# Side-chain choices in a minibinder against a polyketide cyclase

A protein surface rich in phenylalanine and leucine poses two problems for a binder. Nonpolar side chains must be matched largely by shape, while the charges and backbone groups around them need partners if they are taken out of water. The site considered here, on a polyketide cyclase from Archangiaceae, combines a hydrophobic helical patch with a phenylalanine-bearing loop flanked by arginines.

The target sequence, which may be one domain of the protein: MALEFTVRKEIAASPERVFDALKDLDAASRWMPNFVGIEKLTPGRFGVGTKWRETRRMFGRDASELFEVTGLEPSKSLELYVDGTQGSSKRGHYRFRYRLEPSGGKTALTMEAEIGGMGFILELFGRFLLGSFKKAIISDLEAMAGYIEGSKKA

The starting binder, with 84 residues and three helices: PPLDASGMTAAEREASLRQSSKDYKELMRLQEKLFAEMRAEVRAAGGAPPPIPRRVLRGILKTPDFREWQRLHRRLMAALEKRQ

Structure prediction before any mutation:
């Protein structure tokens, strides 16, 4: 069983600027809500196969997940995969697909999320957890947008 | 005392975060307990893969543990919304 949802956000910046923010792991500490740290696990330029461990603090507890870039089209799209069995989720996986389209001098960002491999947990808790997960993603995108829009000369 | 962007003093924010930490710990405990109960009931029903038999699902959803899980989840979401 898999759950899917979509989040849309218009950002007052070019697709190139939005894409640069999405891939800039060194800047994550400046905008990510509840940020604790990022551990880069692969050397080299950001691209397909890049992996990192991202840790956030929620409710007094650190939660950590292993992220991998599984698709990338510069300034147009980014796909991330999270193997939940190697992180705080303990099971399942997540896919995040970002698409960036020019929109009147701004960017229309669409993020599609897929949660799968969770066994019975989604059948039991899914309708209740989906809303909270979606809200967390919206909060991340709003923080990133604010960062991008506030650093227009950076 | 000074207020933060959400209208809380530092002490109020700390108390809210402490309560959320307690709530989250109990939420996760109940979640794992309910998941284990679900797994056991599915095995007793012949080990069927998803979807969960409707009788088993309805039974778990009516338990006091599931109702407490919902209450804690709702309270955690309200606290997050207030702090943003």
């Amino acid at each position: 069983m898999a759950l899917e949802f979509t989040v849309r956000k218009e950002i007052a910046a070019s697709p190139e600027r939005v894409f640069d923010a999405l891939k800039d792991l060194d800047a994550a500490s400046r905008w990510m809500p509840n940020f604790v740290g990022i551990e880069k696990l692969t050397p080299g330029r950001f691209g397909v196969g890049t992996k990192w461990r991202e840790t956030r603090r929620m409710f007094g507890r650190d939660a950590s997940e292993l992220f991998e870039v599984t698709g990338l089209e510069p300034s147009k799209s980014l796909e991330l995969y999270v193997d939940g069995t190697q992180g705080s989720s303990k099971r399942g996986h997540y896919r995040f697909r970002y698409r960036l389209e020019p929109s009147g001098g701004k960017t229309a960002l669409t993020m599609e999320a897929e949660i799968g491999g969770m066994g019975f947990i989604l059948e039991l808790f899914g309708r209740f957890l989906l809303g909270s997960f979606k809200k967390a993603i919206i909060s991340d995108l709003e923080a990133m947008a604010g960062y991008i829009e506030g650093s227009k000369k950076a | 005392p000074p207020l933060d962007a959400s209208g809380m003093t530092a002490a109020e924010r700390e108390a809210s975060l402490r309560q959320s930490s307690k709530d989250y710990k109990e939420l996760m405990r109940l979640q794992e307990k309910l998941f284990a109960e679900m797994r056991a009931e599915v095995r007793a029903a012949g080990g069927a893969p998803p979807p969960i038999p409707r009788r088993v699902l309805r039974g778990i959803l009516k338990t006091p543990d599931f109702r407490e899980w919902q209450r804690l989840h709702r309270r955690l979401m309200a606290a997050l919304e207030k702090r943003q």

All structures and effects described here come from computation, and none has been measured experimentally. Each mutant is made from, and compared with, the best design so far, called the reference.

1. W69I lowers predicted binding relative to the starting design. Trp69, in binder helix 3, lies against target Phe125, Phe128 and Leu129, whereas the model cannot place isoleucine with confidence. A short, branched side chain probably cannot span these residues as the broad indole ring does. Trp69 stays.

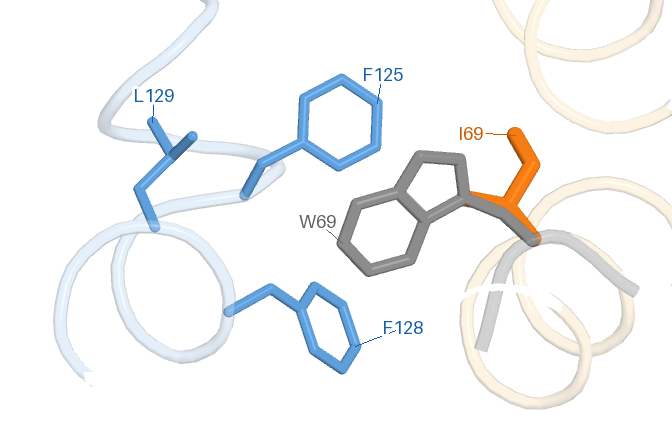
W69I beside target Phe125, Phe128 and Leu129, with the old side chain in gray, the new one in orange and target residues in blue. Throughout, dashed lines are the polar contacts of just the one model drawn; the discussion ignores those that don't recur across predictions.

2. F35V is predicted to bind far more tightly than the reference. In binder helix 1, both phenylalanine and valine touch target Phe120 and Ile121. Elsewhere, binder Gln31 loses target Ile121 and binder Leu57 loses target Leu124, so the contacts do not explain the gain. The ring may simply be too bulky for this space. The mutant becomes the reference.

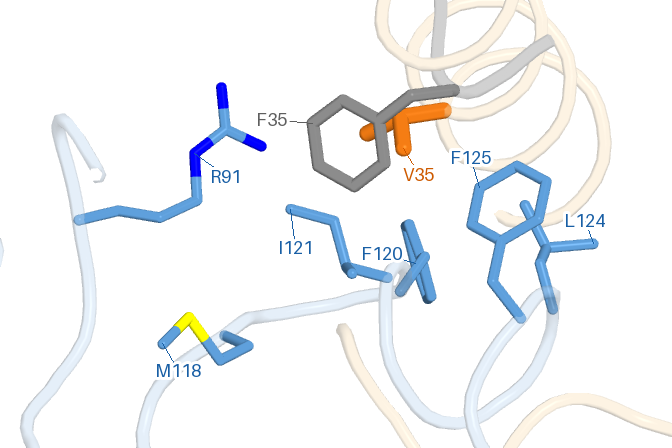
F35V with target Phe120, Ile121 and their neighbours.

3. With M38G in place, the binder is expected to hold the target less well. Met38 in helix 1 reaches target Phe120 and Leu124, but glycine only grazes Phe120. Removing the side chain probably leaves a cavity and makes the helix more flexible. Binder Arg39 also comes near the like charge of target Arg91. Met38 is retained.

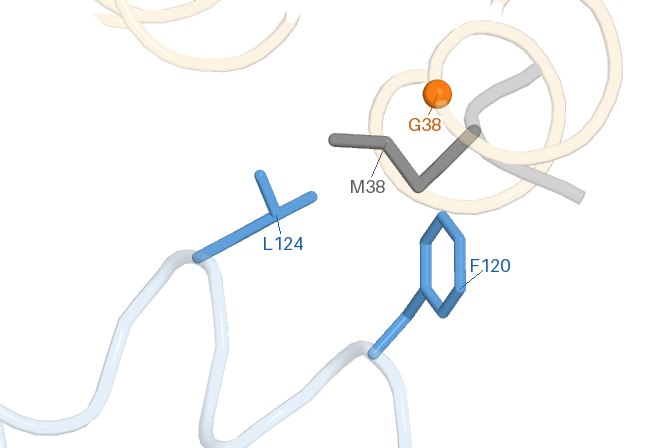
M38G with target Phe120 and Leu124.

4. W69Y+H73S appears to hurt modelled binding severely. In helix 3, Tyr69 keeps target Phe125 and Phe128 but loses Leu129, while Ser73 touches Phe128 as histidine did. Binder Phe66 and Gln70 lose that ring, although binder Leu27 and Met77 gain it. Shrinking both side chains seems to reorganize the packing, but their shares of the loss cannot be separated. Neither is kept.

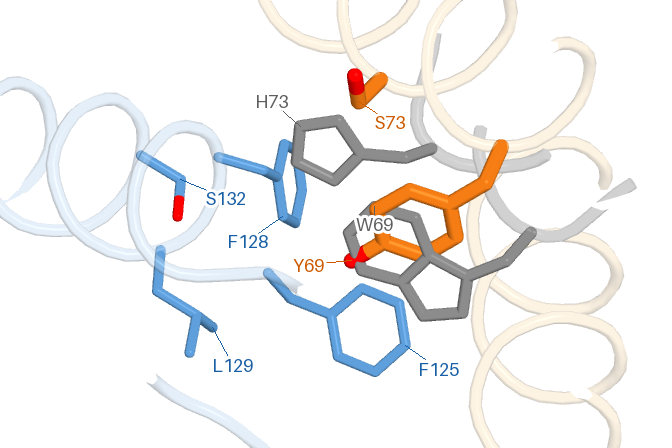
W69Y+H73S with target Phe125, Phe128, Leu129 and Ser132.

5. After L34I, computed binding falls below that of the reference. Either isomer in binder helix 1 rests on target Phe125, so the contacts offer no explanation. Isoleucine branches closer to the backbone, which may suit the helix or the fit against the ring less well. Leu34 remains.

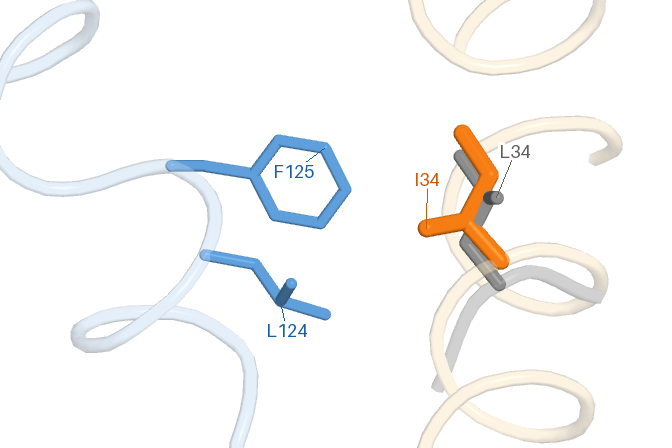
L34I with target Leu124 and Phe125.

6. L17D+L80E gives a tighter predicted complex. Leu17 in helix 1 only brushes target Phe59 and Gly60, whereas Asp17 sits against Gly60 and forms a salt bridge with target Arg57. In helix 3, Glu80 replaces leucine's packing against target Phe59 with a hydrogen bond to its backbone. Carboxylates plausibly suit this arginine-flanked loop, though neither substitution is tested alone. Both pass into the reference.

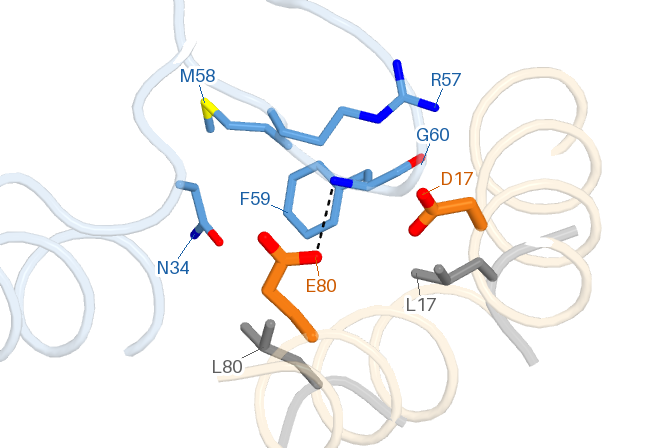
L17D+L80E with target Asn34, Arg57, Met58, Phe59 and Gly60.

7. With V35F, the binder is expected to bind worse. The restored phenylalanine meets target Phe120 and Ile121, as valine does, and the binder loop even gains contacts, from Pro50 to target Phe120 and from the Ile52 backbone to target Glu123. The result agrees with mutant 2 and suggests that fit at position 35 matters more than added contacts. Val35 stays.

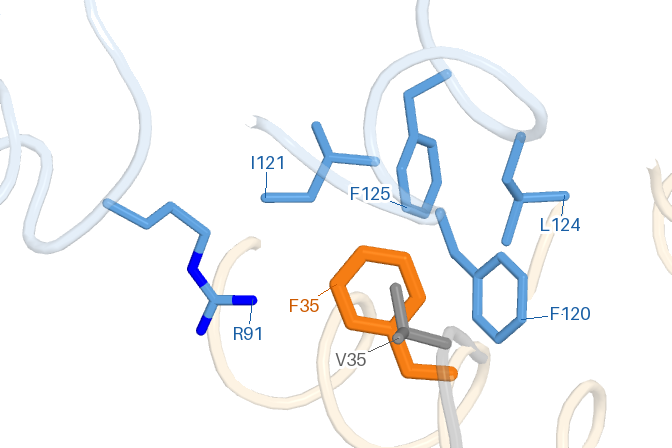
V35F with target Phe120, Ile121 and nearby residues.

8. I52V seems neutral for predicted binding. This binder loop position lies against target Phe120 and Glu123 with either side chain, and the valine mutant adds a backbone hydrogen bond to Glu123. Isoleucine's extra carbon appears dispensable, and the new bond brings no evident net benefit. The reference is unchanged.

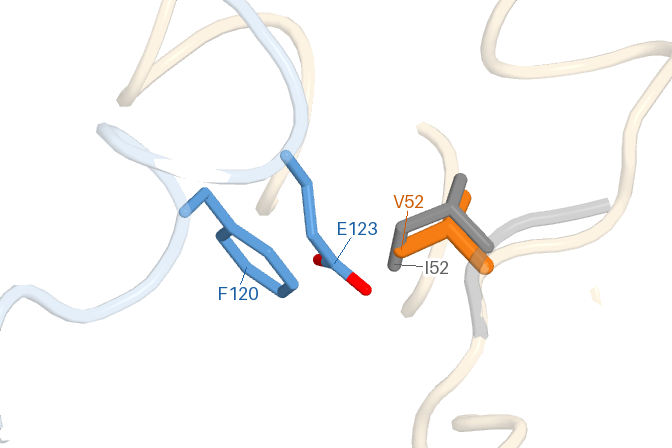
I52V with target Phe120 and Glu123.

9. H73I+E80V moves modelled binding downward. His73 touches target Phe128 and hydrogen-bonds to Ser132, whereas Ile73 contacts target Leu129 instead. Val80 touches target Phe59 but cannot make glutamate's bond to its backbone. The backbone bond from binder Ser21 to Phe59 also disappears. Lost polar interactions are a likely cause, though either helix 3 substitution could be responsible. Both are dropped.

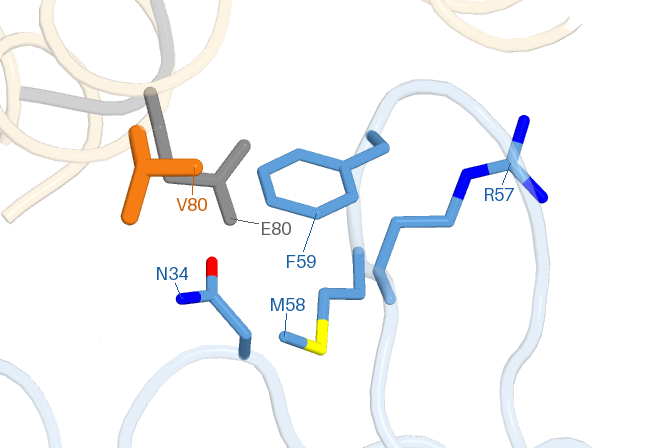
E80V with target Asn34, Arg57, Met58 and Phe59.

10. E32D+Q70E is predicted to be about as tight as the reference. Shortening Glu32 in helix 1 reduces its salt bridge with target Arg91 to a marginal contact, while Glu70 in helix 3 lies on target Phe128 as glutamine did. The salt bridge may contribute little, unless the two substitutions offset each other. Neither is carried forward.

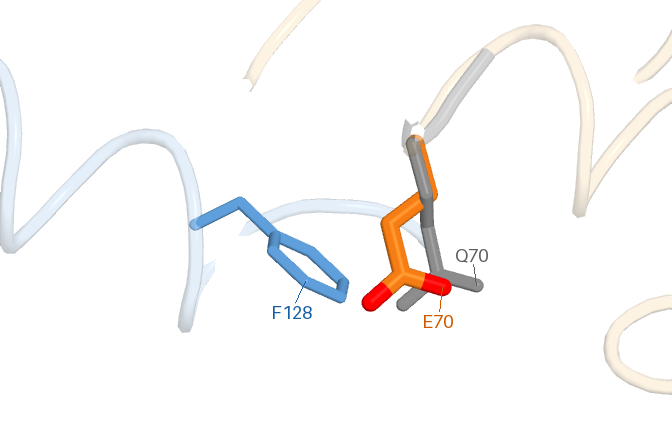
Q70E with target Phe128.

11. With I52V+L61Q, the binder is expected to bind better. Val52 again adds a backbone hydrogen bond to target Glu123. In helix 2, Leu61 scarcely reaches target Leu124 and Arg127, whereas Gln61 hydrogen-bonds to the Leu124 backbone. Because I52V alone is neutral against the same reference, the gain probably comes from the glutamine amide, possibly in cooperation with Val52. This mutant becomes the reference.

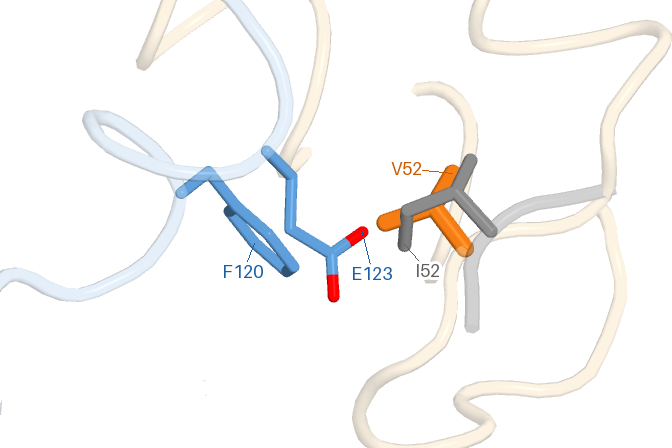
I52V beside target Phe120 and Glu123.

12. F66V+R83E appears to weaken computed binding. Phe66 in helix 3 nestles among target Leu124, Phe125 and Phe128, but valine makes no lasting contact. Binder position 83 is peripheral both as arginine, near target Phe59 and Gly60, and as glutamate, near target Asn34. Lost aromatic packing is the likelier cause, although it is not isolated. The pair is discarded.

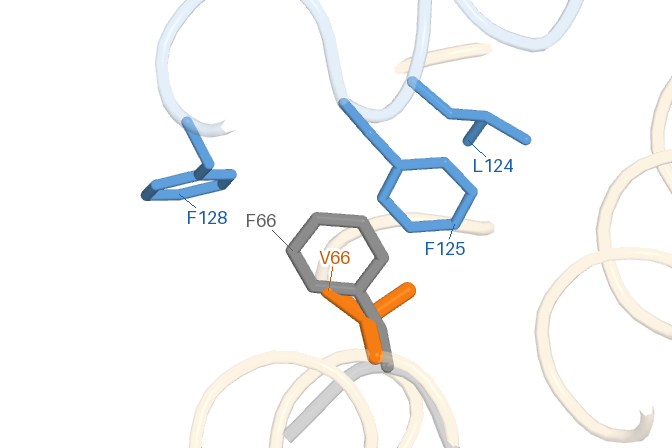
F66V with target Leu124, Phe125 and Phe128.

13. I60L moves predicted binding neither up nor down. Both isomers in binder helix 2 contact target Leu124, though the mutant loses the backbone bond from binder Val52 to target Glu123. Unlike position 34, this position seems indifferent to where its side chain branches. Ile60 is retained.

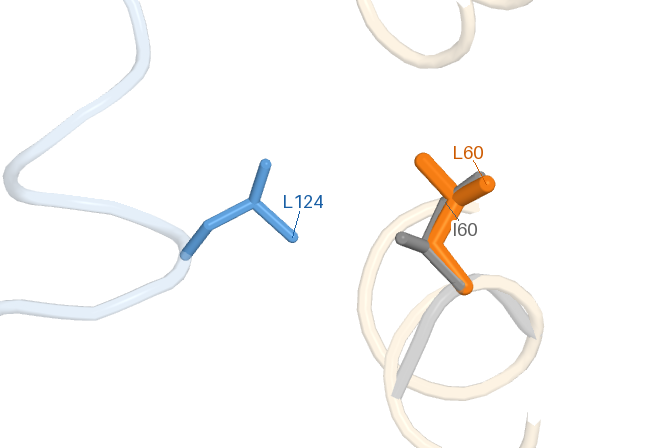
I60L with target Leu124.

14. P50Q+R83H is probably indistinguishable from the reference in modelled binding. Pro50 in the binder loop rests on target Glu123, whereas glutamine only skims that residue and target Met1, Gly119 and Phe120. His83 gives up arginine's faint contact with the target loop, and the Val52 backbone bond is lost. Neither substituted position appears to carry much of the interface, and the reference stands.

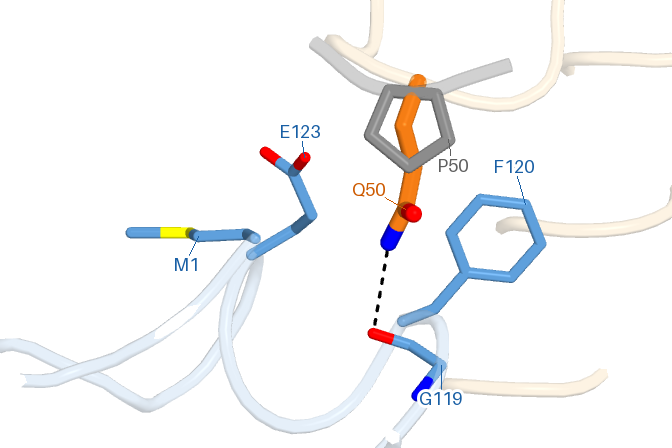
P50Q with target Met1, Gly119, Phe120 and Glu123.

15. With E81Q, the binder is expected to bind about equally well. Glu81, near the end of helix 3, hardly reaches target Lys135, and glutamine has no consistent partner. Opposite charges that meet only loosely in water usually contribute little, which may explain the tolerance. Glu81 stays.

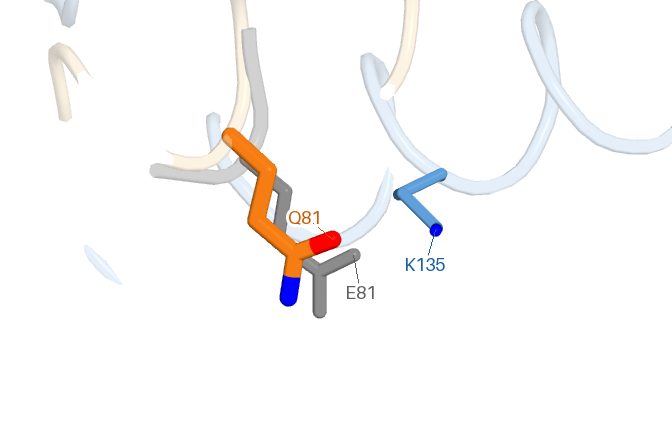
E81Q with target Lys135.

16. V35M+E80L seems to impair predicted binding. Met35 adds target Phe125 to valine's contacts, and Leu80 lies against target Met58 and Phe59 but forfeits the backbone hydrogen bond. New hydrogen bonds from binder Arg83 and Gln84 to target Asn34 and Ser139, respectively, do not compensate. Crowding at position 35, loss of the carboxylate at 80, or both could be responsible. Neither substitution is kept.

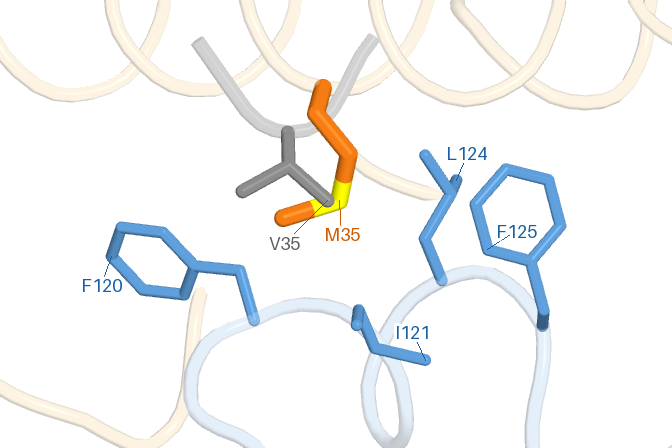
V35M with target Phe120, Ile121, Leu124 and Phe125.

17. After P51N, computed binding stays level. Pro51 in the binder loop makes only glancing contact with target Glu123, and asparagine makes none that persists. The backbone bond from binder Val52 to Glu123 again disappears without evident cost, suggesting that it matters little. The reference keeps Pro51.

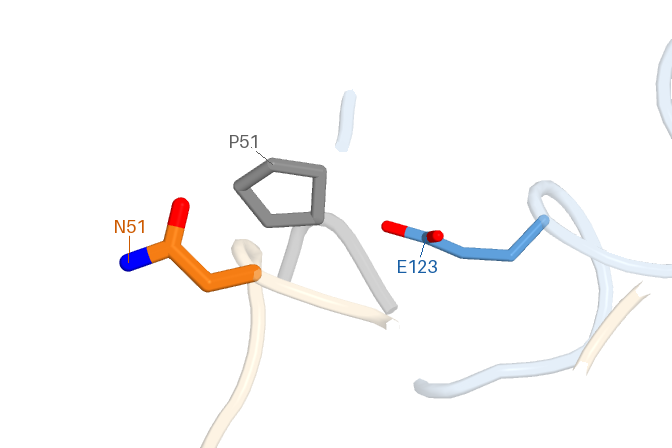
P51N with target Glu123.

18. V35M+V42E is predicted to bind more loosely than the reference. Met35 again reaches target Phe125 as well as Phe120 and Ile121. Glu42, also in helix 1, keeps valine's contact with Phe120 but sets a charge beside a nonpolar ring, and binder Val52 loses its hold on target Glu123. Either added bulk or misplaced charge could explain the result. Both valines remain.

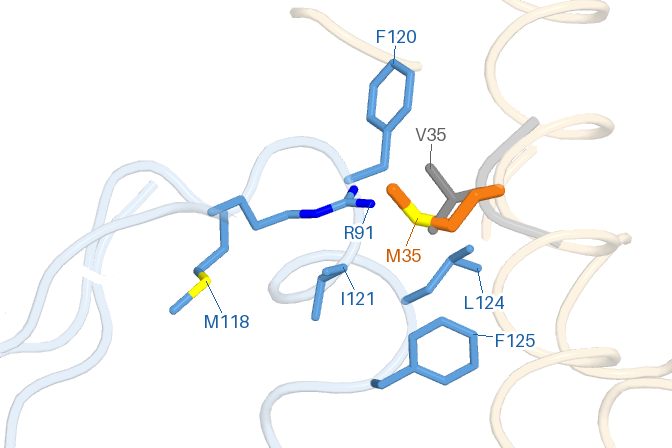
V35M with target Phe120, Ile121, Phe125 and their neighbours.

The best design overall is mutant 11, which carries L17D+F35V+I52V+L61Q+L80E relative to the start. Its interface is modelled with confidence, and it is predicted to bind far better than the starting design.

Its sequence: PPLDASGMTAAEREASDRQSSKDYKELMRLQEKLVAEMRAEVRAAGGAPPPVPRRVLRGIQKTPDFREWQRLHRRLMAAEEKRQ

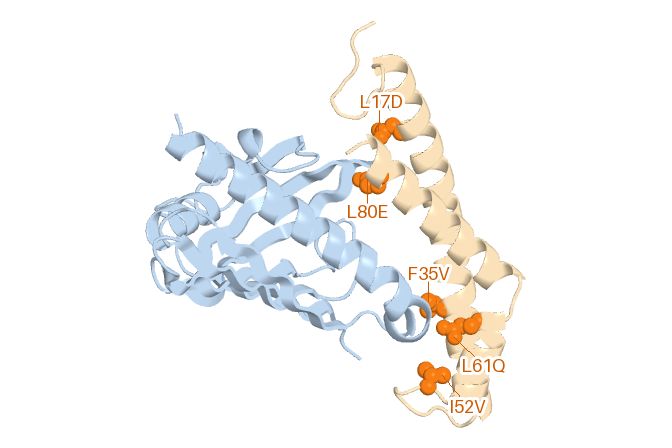
The final complex, with the target in pale blue, the binder in pale orange and the side chains that differ from the start as orange spheres.

Against the target's helical patch, from Phe120 to Leu129, the predictions favor a nonpolar binder surface with side chains sized to each position. Tryptophan at 69, and probably phenylalanine at 66, provide broad aromatic cover, while Leu34 and Met38 supply aliphatic packing. Position 35 fares best with compact valine, which outranks phenylalanine and, less certainly, methionine.

Around this core, the predictions favor polar side chains with definite partners. Binder Gln61 bonds to the backbone of target Leu124, and binder His73 to target Ser132. The binder's acidic pair, Asp17 and Glu80, meets target Arg57 and the Phe59 backbone. The evidence for all four comes from paired substitutions. Binder positions 32, 50, 51, 52, 60, 70 and 81 tolerate the replacements tried, and 83 tolerates histidine.

The changes to avoid, by these predictions, are shrinking the large core side chains, enlarging position 35, placing isoleucine at 34 and, probably, exchanging the hydrogen-bonding residues at 73 and 80 for nonpolar ones. A charge at 42 is also suspect. On this target, additional contacts alone are a poor guide to tighter predicted binding.